Designing a minibinder against the kinase domain of human Fgr

The surface we are looking at lies on the kinase domain of the human tyrosine-protein kinase Fgr. It takes in the edge and face of a beta sheet, the neighbouring loops and the end of a helix, and a 65-residue minibinder covers it. All the structures and binding outcomes that follow are computed, not measured.

Target sequence: ITLERRLGTGCFGDVWLGTWNGSTKVAVKTLKPGTMSPKAFLEEAQVMKLLRHDKLVQLYAVVSEEPIYIVTEFMCHGSLLDFLKNPEGQDLRLPQLVDMAAQVAEGMAYMERMNYIHRDLRAANILVGERLACKIADFGLARLIKDDEYNPCQGSKFPIKWTAPEAALFGRFTIKSDVWSFGILLTELITKGRIPYPGMNKREVLEQVEQGYHMPCPPGCPASLYEAMEQTWRLDPEERPTFEYLQSFLEDYF

Starting binder sequence: QYKNLTIEASIDPDEGNYYEVNLVITVDGDNIRIIVVPDPLPGETEEEIVQRAKDYALELVDLQQ

Folding the sequences together gives this model.
């Protein structure tokens, strides 16, 4: 593998564009020693080994001894958040945005069937490839539902604006809290990457959401799509739709 | 080029559609554990898949330097 350029730098290490065997482009995620434990860094790879789907970023290889590498498929347009802000993303029309949402819902419906929760679903953690392919990434927080109902969230370490109130307040992360996050992601798609709850800080959002507040219909959003967003934001998690339903709704939207 | 290179590989066909090649590459007494998840090519045998995985794993060991 030849590392060609750095695609990004995170608090735990770098992501590189590489070429495998002179022809196959890959993303190489490296761990900066001393920033986190090798075990915690490798947990993402363990999830990726178990979760294999066309709408989830594919694992290619793992080197488990330092320097540790996680090698994945390369997604040429980077994160959905960054893509939406680029001129190409700004030119997207509703049918393309709905198709991208349907792809994310398909990947999440797979995770739903596998009894996994993502816990950090948002546009920044969706990668975009050729022909607007969208794939779910950043499985470092993904969990098998049965393994961790007692791991209280570290409130300051997760994105409050994307997090369902029961998860943010009480650590109750479920697939239904991912459905809430998907509704927020839909607003990111429609608004071409605008931060949720504009003008509100994290404390204000949590307080208002707990009382039943949610974002109004974004400009240019059809009423039927906004109704789906509202369903994902029901205070009772059990009243929120499944990802299987959301996938079908979005695939058949037109 | 490595001194005292040993490659041990095993294949684990996962759910009939995917292969997991587990490798231990020993370089000068240090064991490096590598997992390669290759997509099989049309008509590729398991032996050919394992060899391709070995080639990729050596590229990763070279990168570690």
């Amino acid at each position: 593998i030849t590392l060609e350029r750095r695609l990004g730098t995170g608090c735990f290490g770098d992501v590189w564009l590489g070429t495998w065997n002179g022809s196959t482009k890959v993303a190489v995620k490296t761990l900066k020693p001393g920033t986190m434990s090798p075990k915690a860094f490798l947990e993402e790879a363990q999830v990726m080994k178990l979760l294999r789907h066309d709408k989830l970023v594919q694992l290619y290889a793992v080197v488990s001894e330092e320097p540790i590498y996680i090698v994945t498929e390369f997604m040429c347009h980077g994160s959905l958040l960054d893509f939406l802000k680029n001129p190409e993303g700004q030119d997207l029309r509703l049918p393309q945005l709905v198709d991208m949402a349907a792809q994310v819902a398909e990947g999440m419906a797979y995770m739903e069937r596998m009894n996994y929760i993502h816990r950090d679903l948002r546009a920044a953690n969706i990668l975009v490839g050729e022909r607007l392919a969208c794939k779910i990434a950043d499985f470092g927080l993904a969990r098998l539902i049965k393994d961790d109902e007692y791991n209280p969230c570290q409130g300051s370490k997760f994105p409050i604006k994307w997090t369902a109130p029961e998860a943010a307040l009480f650590g109750r992360f479920t697939i239904k809290s991912d459905v809430w996050s998907f509704g927020i992601l839909l607003t990111e798609l429609i608004t071409k990457g605008r931060i949720p709850y504009p003008g509100m800080n994290k404390r204000e959002v949590l307080e208002q959401v707990e009382q039943g507040y949610h974002m109004p219909c974004p400009p240019g959003c059809p009423a039927s799509l906004y109704e789906a967003m509202e369903q994902t934001w029901r205070l009772d998690p059990e009243e929120r739709p499944t990802f299987e339903y959301l996938q079908s709704f979005l695939e058949d939207y037109f | 080029q490595y001194k005292n290179l040993t490659i041990e590989a095993s294949i684990d066909p996962d759910e009939g559609n995917y292969y997991e090649v587990n490798l231990v590459i020993t370089v000068d007494g240090d064991n490096i554990r590598i997992i390669v998840v290759p997509d099989p090519l049309p008509g590729e045998t398991e032996e050919e898949i394992v060899q391709r995985a070995k080639d990729y794993a050596l590229e990763l060991v070279d990168l570690q330097q």

At the start, the binder's third strand and the loop after it form backbone hydrogen bonds with target Y60, V62 and S64. Its second strand faces target K49 and R52, and its helix lies across target I1, L3, W20, V63 and Y69. We compare each variant with the template, meaning the best design so far, and carry a substitution forward only if it ranks higher.

1. We begin with V37F, in the loop after the third strand, where valine's backbone is hydrogen-bonded to that of target Y60. Predicted affinity is about the same, so valine stays. Phenylalanine keeps the bond and adds contact with target K49, L59, Y60 and A61, which suggests that covering more surface is not enough by itself.

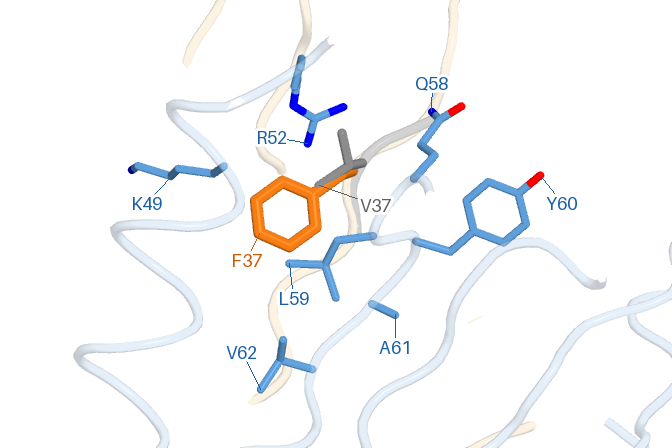
V37F, with the old side chain in gray, the new one in orange, and target residues including K49, L59, Y60 and A61 in blue. Throughout, dashed lines are the polar contacts of just the one model drawn; a bond that most other predictions lack is treated as absent in the text.

2. D14M replaces a first-strand aspartate that has no lasting contact with the target. The variant outperforms the template in silico and takes its place. Methionine rests against target K49, as binder E20 now does, and binder V37 meets target R52. The hydrocarbon stretch of the lysine may offer methionine a nonpolar partner.

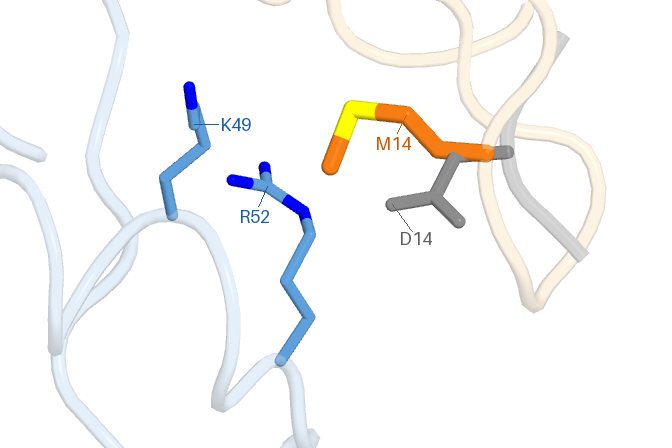
D14M, shown with target K49 and R52.

3. V37A shortens the loop valine, which now touches target R52 besides bonding to target Y60. The modelled interface deteriorates sharply, and we keep valine. The binder can no longer be placed reliably, so there are no new contacts to inspect. A lone methyl group may be too little to seat this loop.

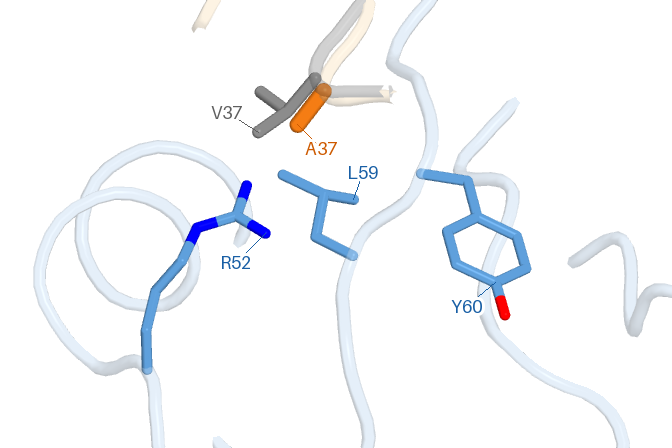
V37A beside target R52, L59 and Y60.

4. V37Y puts a phenol ring in place of that same valine, next to target R52 and Y60. This variant is predicted to bind more tightly and becomes the template. Tyrosine lies against target K49 and L59, while its backbone bonds to target R52 and Y60. Among other shifts, binder Y18 gains a hydrogen bond to the backbone of target K49, and binder D39 a salt bridge with target R52. Since phenylalanine made no difference on an earlier template, the benefit may come from this surrounding polar network more than from the ring alone.

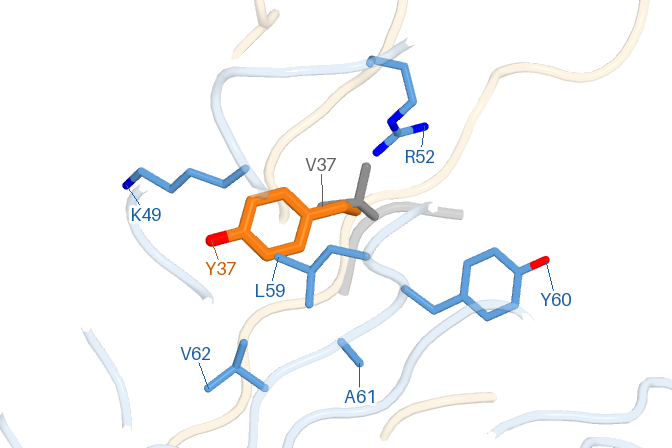
V37Y among target K49, R52, L59 and Y60.

5. Further along the loop, D39T changes the aspartate that pairs with target R52 and hydrogen-bonds to target Q58. The variant is level with the template in silico, and aspartate remains. Threonine gives up those interactions but forms a hydrogen bond to R52, so a neutral polar partner appears to serve this arginine about as well.

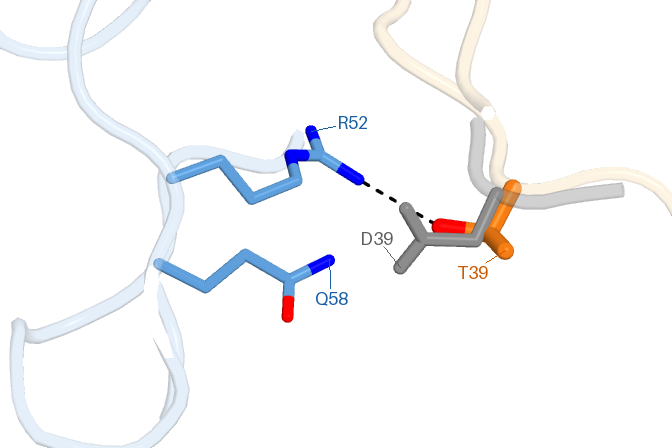
D39T with target R52 and Q58.

6. Turning to the helix, L60F replaces a leucine nestled against target I1 and V63. Predicted affinity is much lower, and the template stands. No dependable arrangement of the complex emerges, possibly because a broad, rigid ring cannot fit where leucine sits.

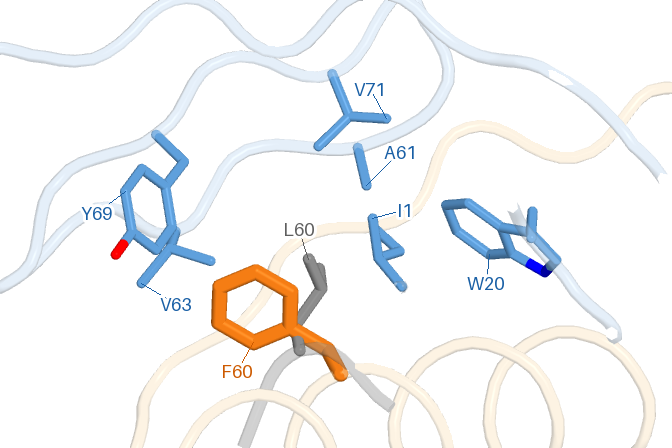
L60F facing target I1, W20, V63 and Y69.

7. I34W alters a third-strand isoleucine that leans on target V63. The variant underperforms badly in silico and is set aside. Its position on the target is uncertain, and a plausible reading is that the bulky indole crowds the paired strands.

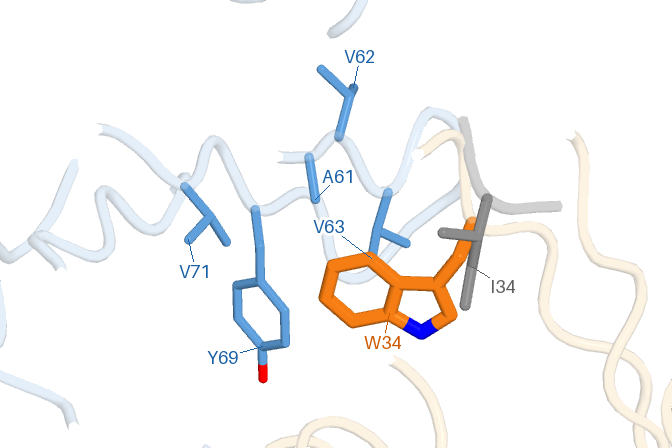
I34W near target V62, V63 and Y69.

8. Y56K exchanges the helix tyrosine that lies against target W20. The binder is predicted to bind more weakly, so tyrosine stays. Lysine still touches W20 and bonds to it through its backbone, but binder Y18 and Y37 lose their hydrogen bonds to target K49 and R52, and binder Q64 leaves target Y69. An aromatic ring may steady the binder against tryptophan better than a flexible, charged chain.

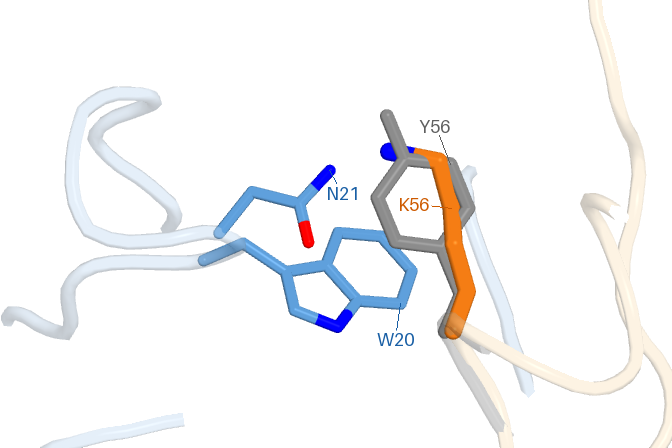
Y56K alongside target W20 and N21.

9. V36M lengthens a third-strand valine that only grazes target Y60 and A61. Predicted affinity is essentially unchanged, and we retain valine. Methionine reaches target W20 and A61, while binder Q64 loses touch with target Y69, so gain and loss may cancel.

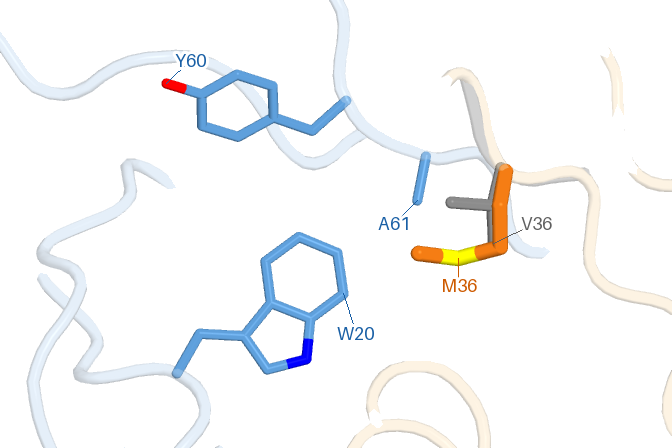
V36M with target W20, Y60 and A61.

10. Next door, I35S replaces an isoleucine whose steady link to the target is a backbone hydrogen bond with V62. The modelled interface improves, and serine enters the template. That bond persists, and binder Y37 stops resting on target Y60. These contacts do not explain the gain, though a smaller, polar side chain may sit more comfortably at the sheet's edge.

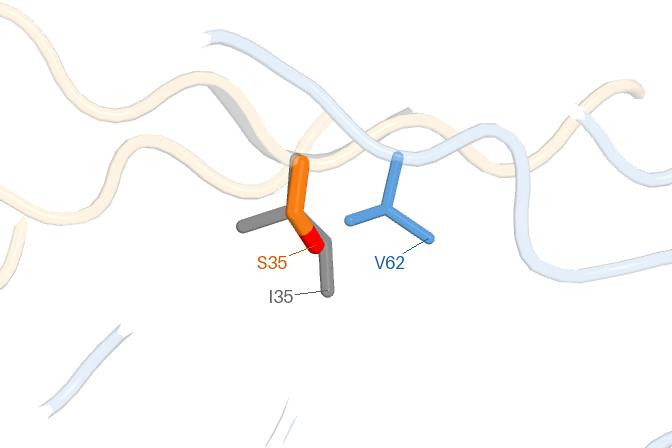
I35S opposite target V62.

11. Near the end of the helix, Q64L changes a glutamine in contact with target P67 and Y69. The modelled interface holds about steady, so glutamine is kept. Leucine touches the same residues and also target V63, but extra nonpolar contact seems to be worth little here.

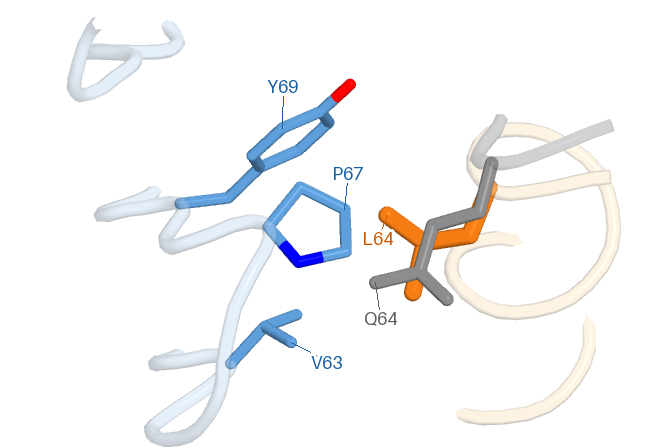
Q64L beside target V63, P67 and Y69.

12. Y37D replaces the loop tyrosine, which lies against target K49 and L59 and bonds through its backbone to target R52 and Y60. Predicted affinity is far lower, and tyrosine remains. The complex has no trustworthy structure. Despite the positive charges nearby, the position probably needs nonpolar bulk, which aspartate, like alanine, lacks.

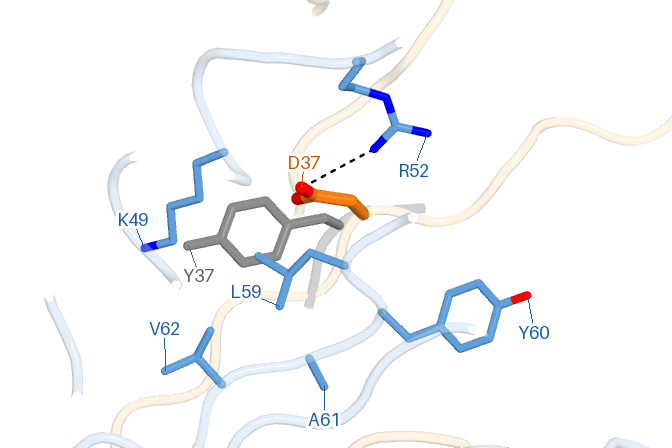
Y37D among target K49, R52, L59 and Y60.

13. Y18F removes the hydroxyl from a second-strand tyrosine that rests on target R52 and hydrogen-bonds to the backbone of target K49. The variant underperforms in silico by a wide margin and is dropped. The ring still meets R52, and binder Y37 again lies against target Y60, but the bond to K49 is gone. With so small a chemical change, that bond is the likely cause.

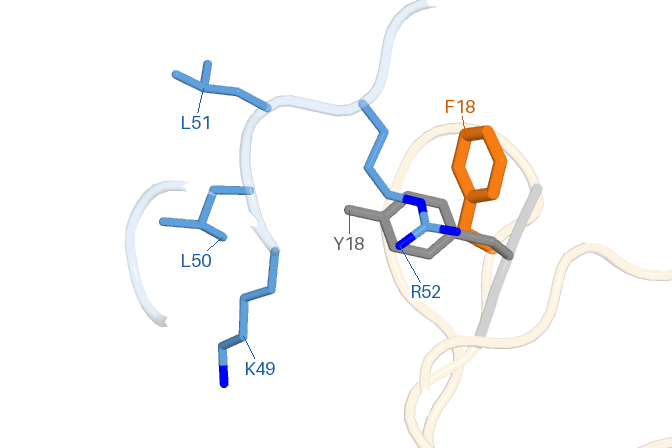
Y18F with target K49, L50, L51 and R52.

14. L60M revisits the helix leucine, seen here touching target I1, V63 and V71. This variant is predicted to bind more weakly, so leucine stays. Methionine loses target I1 while adding target A61 and Y69. Both side chains are nonpolar, which suggests that leucine's branched shape matters.

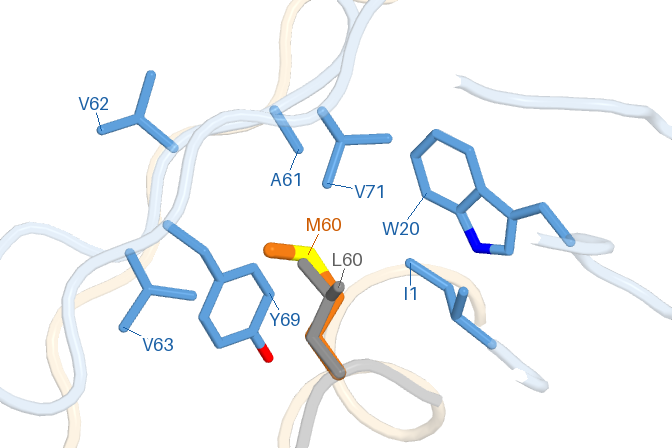
L60M facing target I1, A61, V63, Y69 and V71.

15. I34Q puts an amide in place of the isoleucine against target V63. The modelled interface deteriorates severely, and the template is unchanged. The binder finds no convincing placement. Taken with the tryptophan result, this points to a need for a side chain that is both nonpolar and compact.

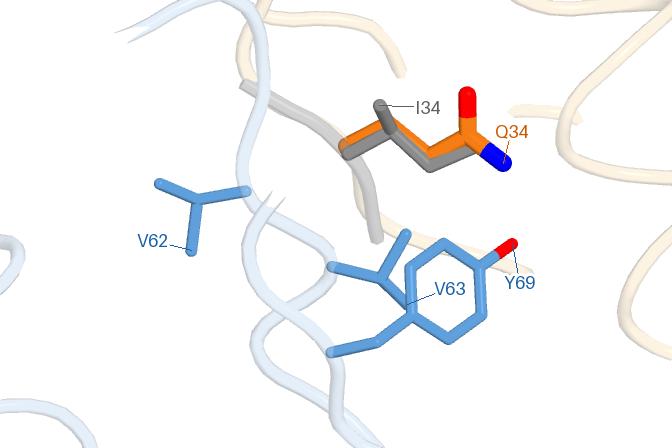
I34Q near target V62, V63 and Y69.

16. D30R reverses the charge of a third-strand residue that makes no persistent contact with the target. Predicted affinity is higher, and arginine joins the template. It makes no persistent contact either, so the interface offers no direct explanation. An effect on the binder's own fold or overall charge is possible.

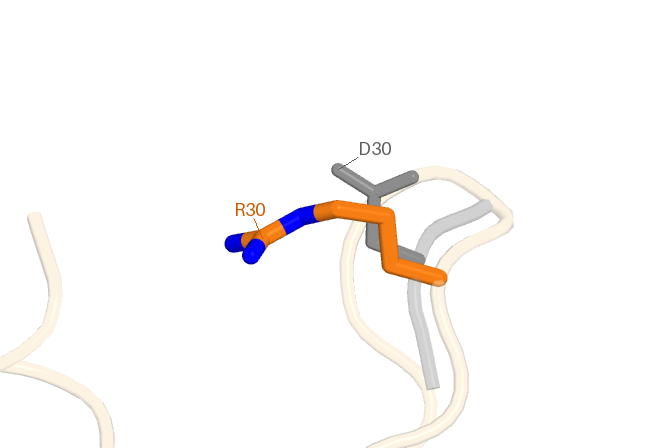
D30R, with no target residue close enough to be drawn.

17. S35I restores isoleucine where serine pairs, backbone to backbone, with target V62. The variant is predicted to bind much more weakly, so we keep serine. The backbone bond survives, and binder Y37 settles back onto target Y60. The contacts again leave the reason unclear, but the preference for serine holds in both directions.

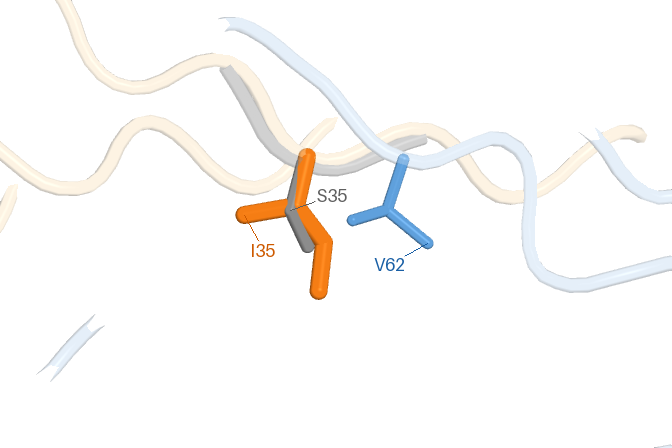
S35I opposite target V62.

18. L60E introduces a carboxylate at the helix leucine that touches target I1 and V63. Predicted affinity is much lower, and leucine is retained. Glutamate hydrogen-bonds to target Y69 and the backbone of target I1, and binder M14 touches target K49. However, binder E59 loses its side-chain contacts with I1, and binder D39 its bond to target Q58. The new bonds probably cannot repay the cost of putting a charge in a nonpolar patch.

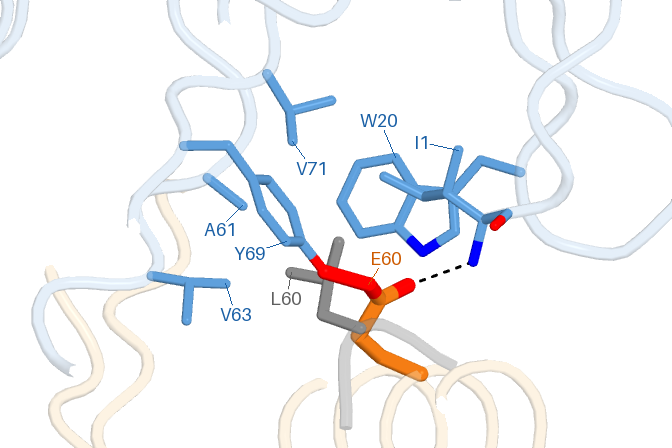
L60E facing target I1, W20, V63 and Y69.

The best design overall is D14M+D30R+I35S+V37Y. It far outperforms the starting binder in silico, and its interface is predicted with confidence.

Final binder sequence: QYKNLTIEASIDPMEGNYYEVNLVITVDGRNIRISVYPDPLPGETEEEIVQRAKDYALELVDLQQ

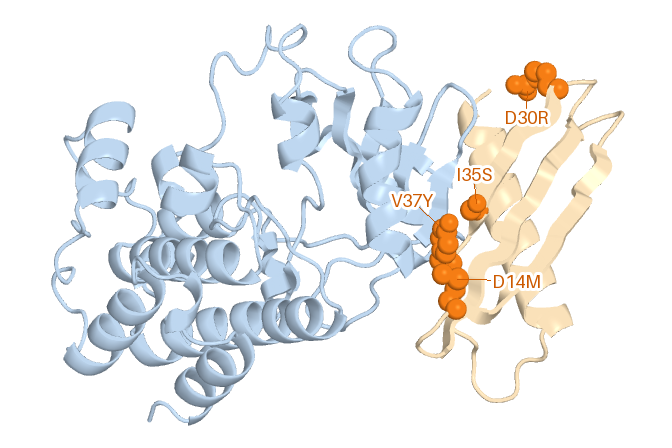
The whole final complex, with the target in pale blue, the binder in pale orange, and the side chains that differ from the start as orange spheres.

So what does this target want from a binder? The predictions favor a strand and loop that pair with the edge of its sheet, through the backbones of binder R33, S35 and Y37. Along that stretch they prefer a compact, nonpolar isoleucine at 34, serine over isoleucine at 35, and tyrosine at 37. Around target K49 and R52, they favor binder Y18 with its hydroxyl intact, accompanied by the acidic E20 and by either aspartate or threonine at 39.

On the binder's helix, the predictions favor leucine at 60 against target I1 and V63, and tyrosine over lysine at 56 against target W20. Binder E59 and L63 also cover this patch, though no variant tests them. Binder M14 and R30 are preferred too, although neither has a steady contact in the final complex.

The choices to avoid, by these predictions, are tryptophan or glutamine at binder position 34, alanine or aspartate at 37, and phenylalanine, glutamate or, less severely, methionine at 60. Added nonpolar contact at 36 or 64 leaves predicted affinity about where it was, so fit and chemistry appear to count for more than the amount of surface touched.